Editing a nanobody against a DUF721 domain

One arginine stood out on the target, a DUF721 domain-containing protein from a Bacteroidales bacterium. Set on a helix between hydrophobic and acidic residues, it offered a nanobody both a positive charge and a long side chain to rest against. All structures and effects on binding described here were computed, not measured.

The target sequence: MKRTEPQSIGEVMRQAIDSLNMREGLDKARAVDAWQKIAGQHLGAACGRPTVRGNMLIIPVDSAALRQELNLRRSSILRDINARVGSEIISEIRFVGTRKPWA

The starting nanobody: QVQLQESGGGLVQAGGSLRLSCAASGRTFSSLAMGWFRQAPGKEREFVAAIQSSGGGTYDADSVKGRFAISRDNAKNTVYLQMNSLKPEDTAVYYCAATRSRFLFGSPYFYDYWGQGTQVTVSS

Numbering is sequential along each chain, not by an antibody scheme. The arginine, target Arg73, formed a salt bridge with binder Asp112 and hydrogen-bonded to the backbone of binder Phe110. CDR3 supplied most of the interface, with help from Tyr59 in CDR2 and framework Glu44. Each design was compared with the baseline, the best design up to that point.

L104F, in CDR3, was predicted to be deleterious. Binder Leu104 had rested against target His42 and hydrogen-bonded to it through its backbone. The variant could not be placed reliably, so the cause was unclear, though a rigid ring may have fitted poorly there.

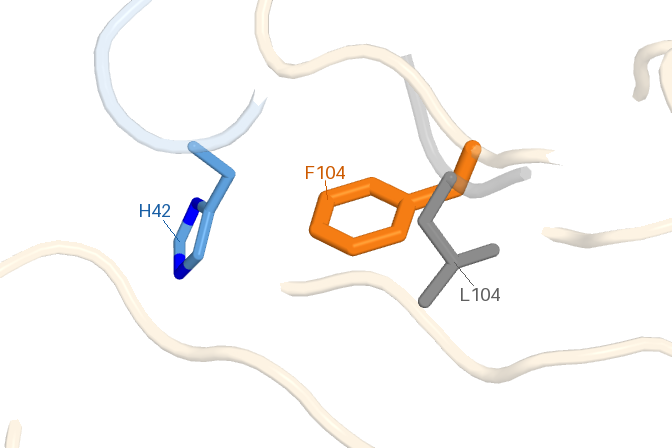
L104F beside target His42, with the old side chain in gray, the new one in orange and target residues in blue. These views use one predicted model apiece and draw its polar contacts as dashes; the description keeps to bonds found in a majority of the models.

Y59K was expected to hurt. The CDR2 tyrosine had lain against target Gln41 and His42 and hydrogen-bonded to their backbone. The lysine design had no dependable pose. Positive charge may be unwelcome here, near the start of a helix, where backbone amides tend to prefer acceptors.

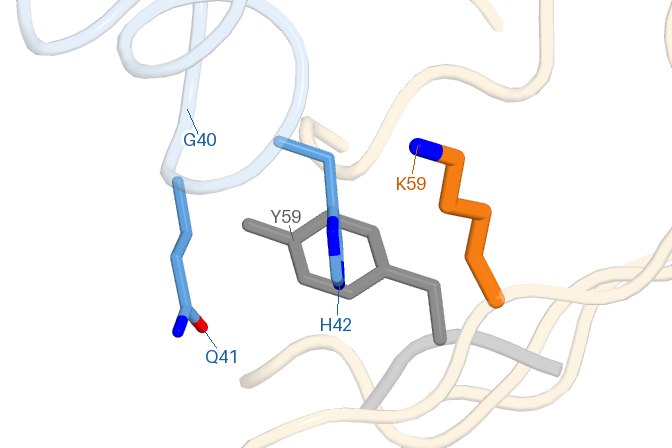
Y59K with target Gly40, Gln41 and His42.

L104F+Y109G was computed to be unfavorable. Glycine removed the CDR3 ring that had covered target Ile38 and Asp80, along with its hydrogen bond to Asp80, and the resulting complex was uncertain. Since L104F was already predicted to hurt alone, the glycine's share was unknown.

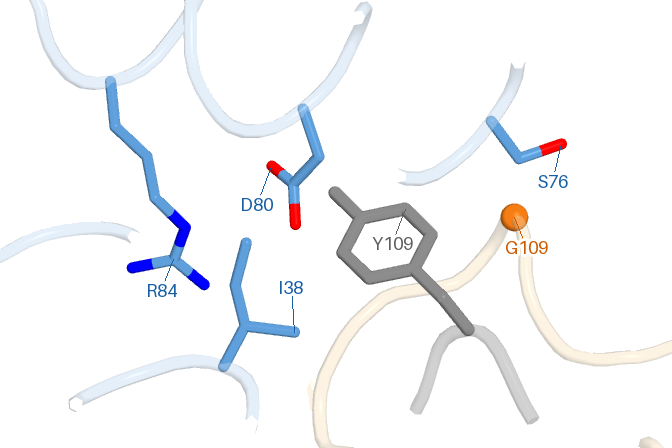
Y109G with target Ile38, Ser76, Asp80 and Arg84.

With S101V+F105R, the nanobody was expected to be a weaker binder. In CDR3, Ser101 had only grazed target Glu69, while Phe105 had nestled against Leu43, Leu66 and Glu69. Putting a charge beside those leucines could be costly, but no reliable pose emerged and the edits were not separated.

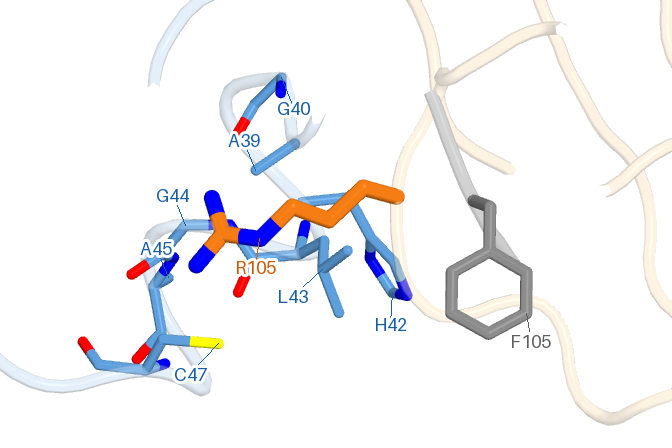
F105R laid onto the earlier pose, near target Ala39, Gly40, His42 and Leu43.

F103G+F110L was predicted to be deleterious. Binder Phe103 had covered target Ala65 and Leu66, and Phe110 had reached Leu43, Leu70, Arg73 and Ile77. Shrinking both CDR3 side chains probably gave up buried hydrophobic surface, although the new arrangement was too uncertain to show it.

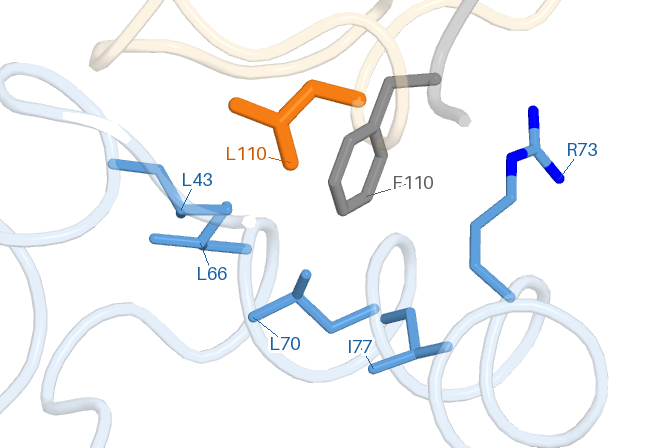
F110L with target Leu43, Leu66, Leu70, Arg73 and Ile77.

The prediction for Y59K+F105W was unfavorable. It repeated the lysine near target Gln41 and His42 and enlarged the ring facing Leu43, Leu66 and Glu69. With no trustworthy pose, and the lysine already a liability alone, it said little about tryptophan.

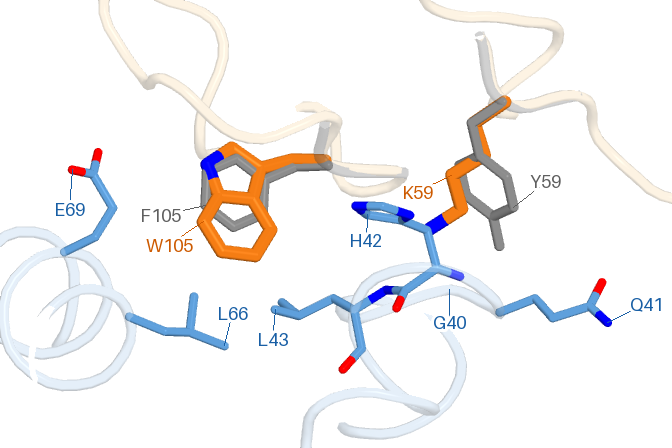
Y59K+F105W laid onto the earlier pose, near target Gln41, His42, Leu43, Leu66 and Glu69.

Y109W was predicted to be neutral. Tryptophan kept the tyrosine's contacts with target Ile38 and Asp80, including a hydrogen bond to Asp80, spread onto Trp35, Ala39, Leu43 and Ile77, and bonded to Arg73 through its backbone. Binder Phe105 and Phe110 picked up contacts too, but Ser107 lost its bond to the target Ile38 backbone and Phe110 left Ile77. Gains and losses may have canceled, and the edit was not kept.

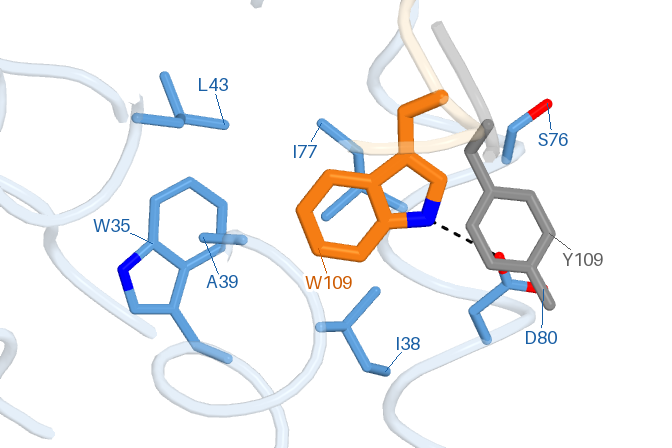
Y109W with target Trp35, Ile38, Ala39, Leu43, Ile77 and Asp80.

At the same position, Y109K was expected to hurt. Lysine could in principle pair with target Asp80, but the design found no convincing placement. A flexible, charged chain was probably a poor substitute for a flat ring over Ile38.

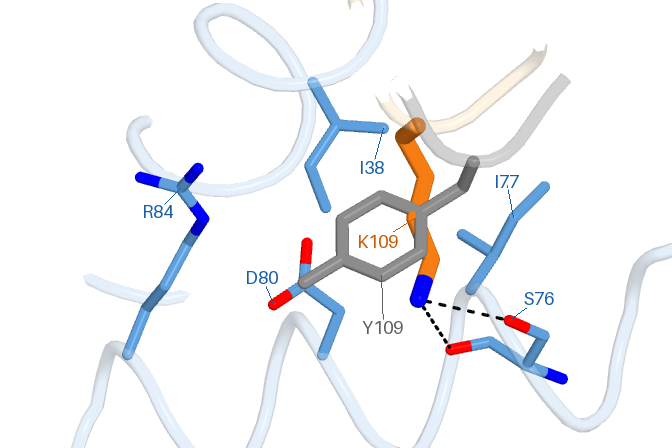
Y109K with target Ile38, Ser76, Ile77, Asp80 and Arg84.

Y59M was computed to make little difference. Methionine made no lasting contact with the target, giving up the tyrosine's packing and hydrogen bonding at Gln41 and His42. Those contacts therefore seemed dispensable, suggesting that the earlier penalty came from the lysine itself. The baseline kept Tyr59.

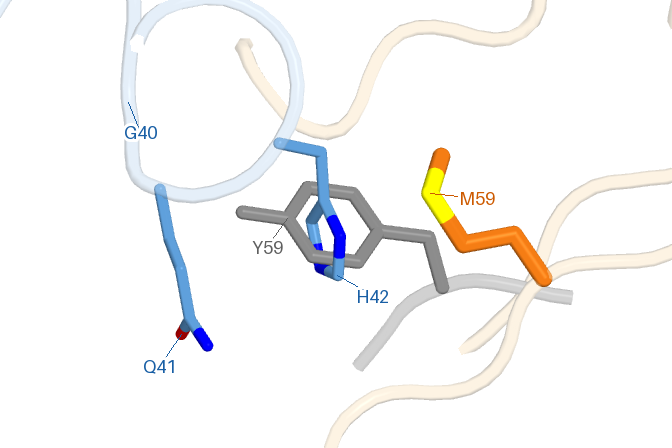
Y59M with target Gly40, Gln41 and His42.

S101R was expected to give a weaker binder. The serine had lightly brushed target Glu69, a plausible partner for arginine, yet the variant's pose was unresolved. Crowding or repulsion from nearby target Arg73 was possible, but the contacts did not settle it.

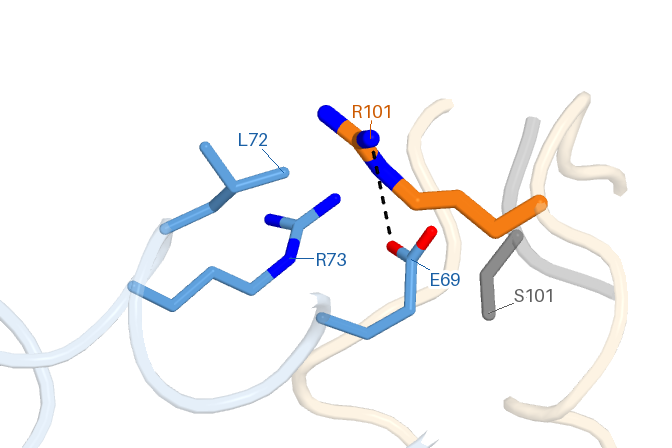
S101R with target Glu69, Leu72 and Arg73.

Y109F was predicted to be beneficial and became the baseline. Removing the hydroxyl ended the hydrogen bond to target Asp80, but the ring stayed on Ile38 and Asp80 and added Ser76 and Ile77. Elsewhere, binder Glu44 gained a salt bridge to target Lys37, and Phe110 lost touch with Ile77. A compact, nonpolar ring seemed to suit this spot better than the polar or larger alternatives.

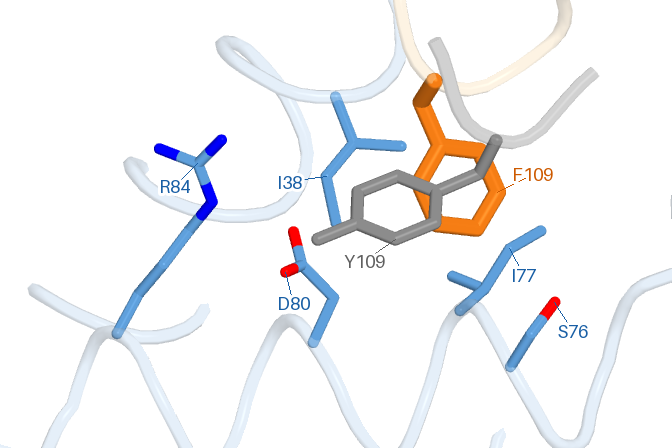
Y109F with target Ile38, Ser76, Ile77, Asp80 and Arg84.

F105Y was expected to help, and it was carried forward. In the baseline, Phe105 had leaned on target Leu43 and Glu69. Tyrosine kept the leucine contact and hydrogen-bonded to the glutamate, which the backbone of binder Arg102 now also engaged as Ser101 drew away. A ring with a polar tip plausibly suited this border between hydrophobic and acidic surface.

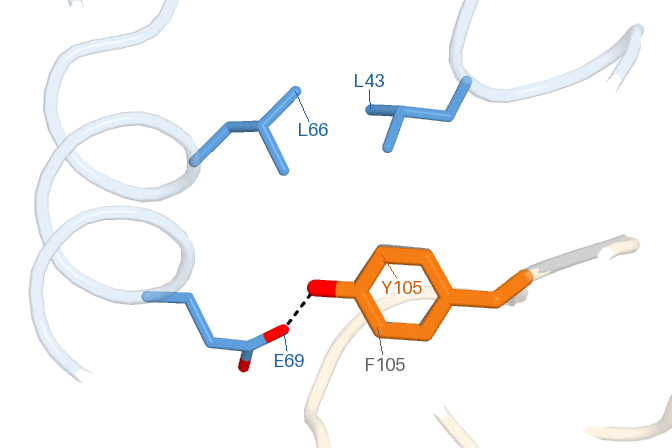
F105Y with target Leu43, Leu66 and Glu69.

F110E was computed to be strongly unfavorable. The phenylalanine had sat among target Ile38, Leu43, Leu70 and Arg73, and its replacement left no credible pose. Even with Arg73 close by, stripping water from a carboxylate in such a hydrophobic hollow was probably too expensive.

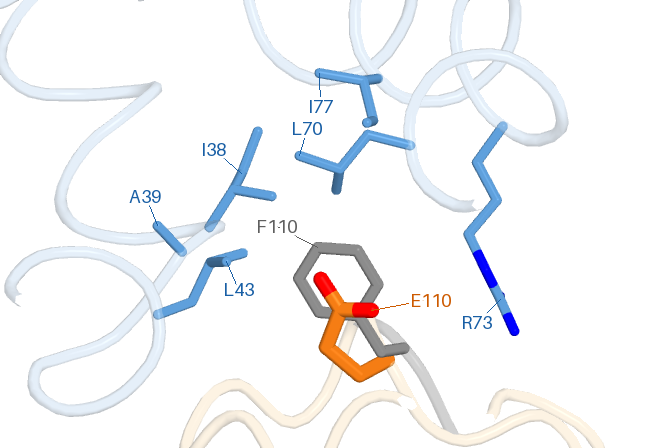
F110E laid onto the earlier pose, among target Ile38, Leu43, Leu70, Arg73 and Ile77.

G106D+F110W was expected to be a stronger binder, and both edits joined the baseline. Gly106 in CDR3 had made no stable contact, whereas aspartate lay against target Gly40, Gln41 and His42 and hydrogen-bonded to the backbone of Gln41 and His42, much as a carboxylate caps a helix. Trp110 retained the phenylalanine's contacts, reached Ile77 and added a hydrogen bond to the Ile38 backbone. Binder Ser107 also bonded to the backbone of target Lys37. Either edit, or both, could have produced the gain.

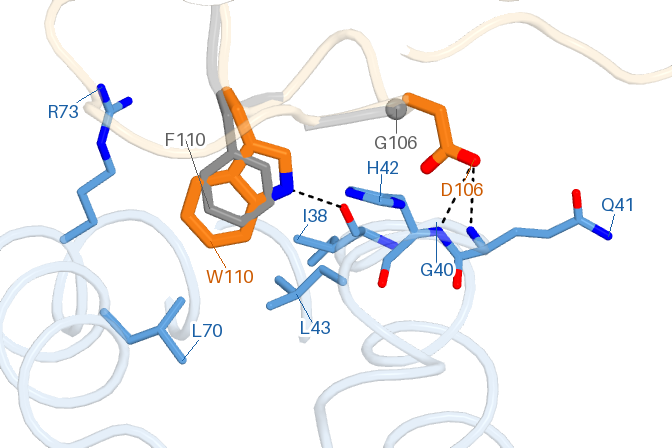
G106D+F110W with target Ile38, Gly40, Gln41, His42, Leu43, Leu70 and Arg73.

R102E+L104G was predicted to be deleterious. Both CDR3 positions were marginal before and after: 102 shifted from skimming target Glu69 to skimming His42, and 104 from His42 to Ala39 and Leu43. Binder Tyr105 gained contact with target His42, but Tyr59 left it, and hydrogen bonds from binder Thr99 to Arg73 and Ser101 to Glu69 disappeared. Repulsion from Glu69 or a more flexible loop might have been responsible.

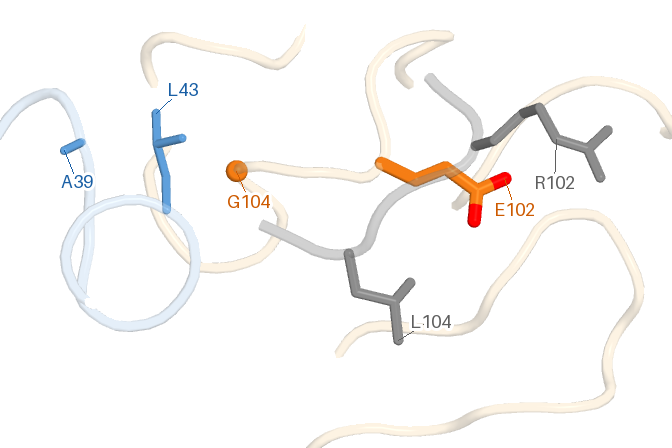
R102E+L104G near target Ala39 and Leu43, with the old binder laid onto the new pose.

F103T was expected to hurt. Phenylalanine had spanned target Ala65, Leu66 and Glu69, while threonine packed only against Leu66 and hydrogen-bonded to Glu69. The new bond apparently did not repay the loss of the ring's hydrophobic coverage.

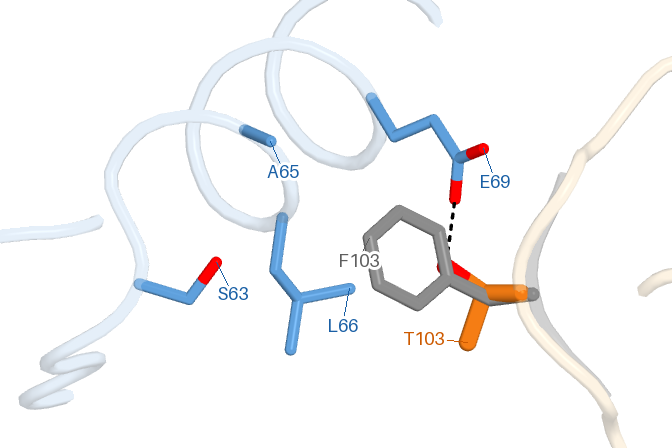
F103T with target Ser63, Ala65, Leu66 and Glu69.

For F109R, the computed effect was unfavorable. Arginine stayed on target Ile38, hydrogen-bonded to Ser76 and formed a salt bridge with Asp80, but gave up Ile77. Binder Phe103, Leu104 and Trp110 gained contacts, while Asp106 left target Gly40 and Ser107 lost its bond to Lys37. As with lysine, a charge seemed worth less here than an aromatic face, even with the salt bridge formed.

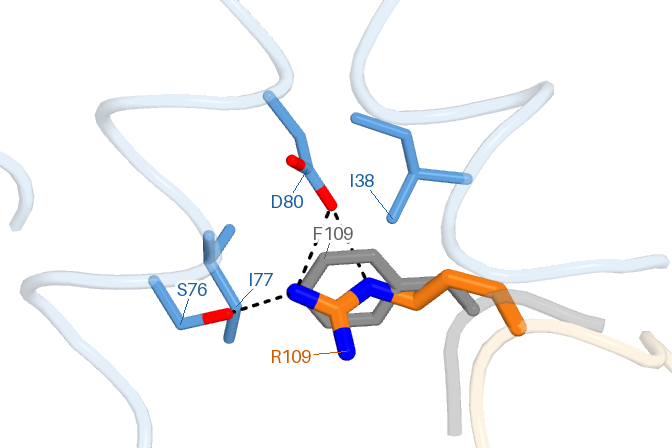
F109R with target Ile38, Ser76, Ile77 and Asp80.

R102F+S107H was predicted to be beneficial and became the baseline. Where Arg102 had hardly met target Glu69, phenylalanine lay across Ala65, Leu66 and Glu69 and bonded to Glu69 through its backbone. His107 traded the serine's hydrogen bonds to the backbone of target Lys37 and Ile38 for packing on Ile38. Binder Phe103 also reached target Ala46, the Leu104 backbone bonded to His42, and Tyr105 settled against Glu69. Broader packing was a plausible explanation, though neither edit was tested alone.

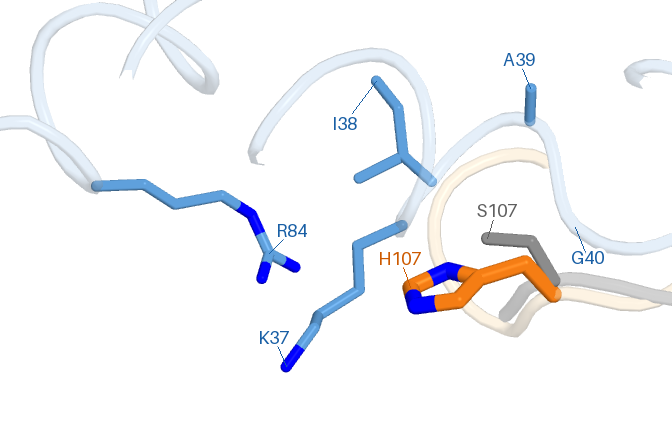
S107H with target Lys37, Ile38, Ala39, Gly40 and Arg84.

F103Y+D112L was expected to be a much weaker binder. Tyr103 kept target Leu43 and Leu66 but lost the phenylalanine's contacts with His42 and Ala46. Leu112 only brushed Arg73, where aspartate had formed a salt bridge. Binder Thr99 also lost its hydrogen bond to Arg73, and Phe102 and Tyr105 loosened their hold on Glu69. The missing charge pair and a hydroxyl in a largely nonpolar spot could each have contributed.

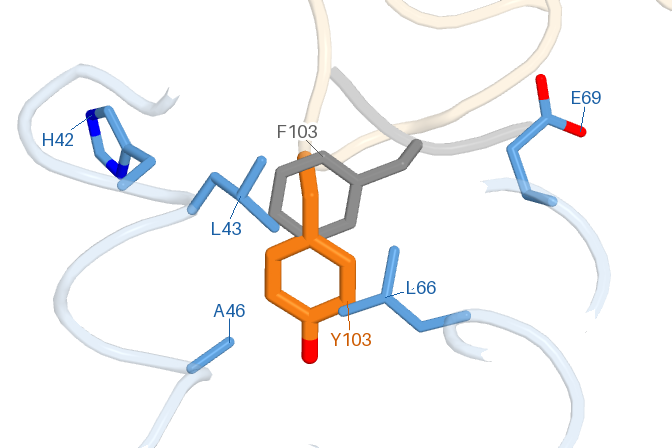
F103Y with target His42, Leu43, Ala46, Leu66 and Glu69.

The best design overall carried R102F+F105Y+G106D+S107H+Y109F+F110W. It was predicted to be a far stronger binder than the starting nanobody, and its interface was modelled with confidence.

Its sequence: QVQLQESGGGLVQAGGSLRLSCAASGRTFSSLAMGWFRQAPGKEREFVAAIQSSGGGTYDADSVKGRFAISRDNAKNTVYLQMNSLKPEDTAVYYCAATRSFFLYDHPFWYDYWGQGTQVTVSS

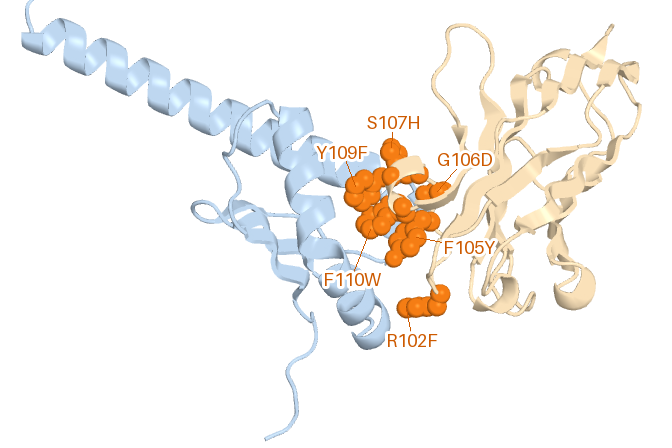
The final complex, with the target in pale blue, the binder in pale orange and side chains that differ from the start as orange spheres.

Taken together, the predictions favored a CDR3 that laid aromatic rings over the target's hydrophobic helix surfaces. At binder position 110, that meant a large ring among target Ile38, Leu43, Leu70 and Ile77, with tryptophan in the best design. Phenylalanine was preferred at 109, over Ile38 and Ile77, and retained at 103, beside Leu43 and Leu66. Tyrosine suited 105, where it could cover Leu43 and hydrogen-bond to Glu69.

The favored design also had binder Asp106 against the backbone of target Gln41 and His42, Phe102 over Ala65 and Leu66, and His107 on Ile38, though these, like Trp110, arrived in pairs. It kept Asp112 and Thr99 on target Arg73, a small serine at 101 and leucine at 104. The predictions argued against a carboxylate at 110, a positive charge at 59, 101 or 109, threonine at 103 and phenylalanine at 104. Above all, they discouraged trading a well-seated ring for a hydrogen bond or salt bridge.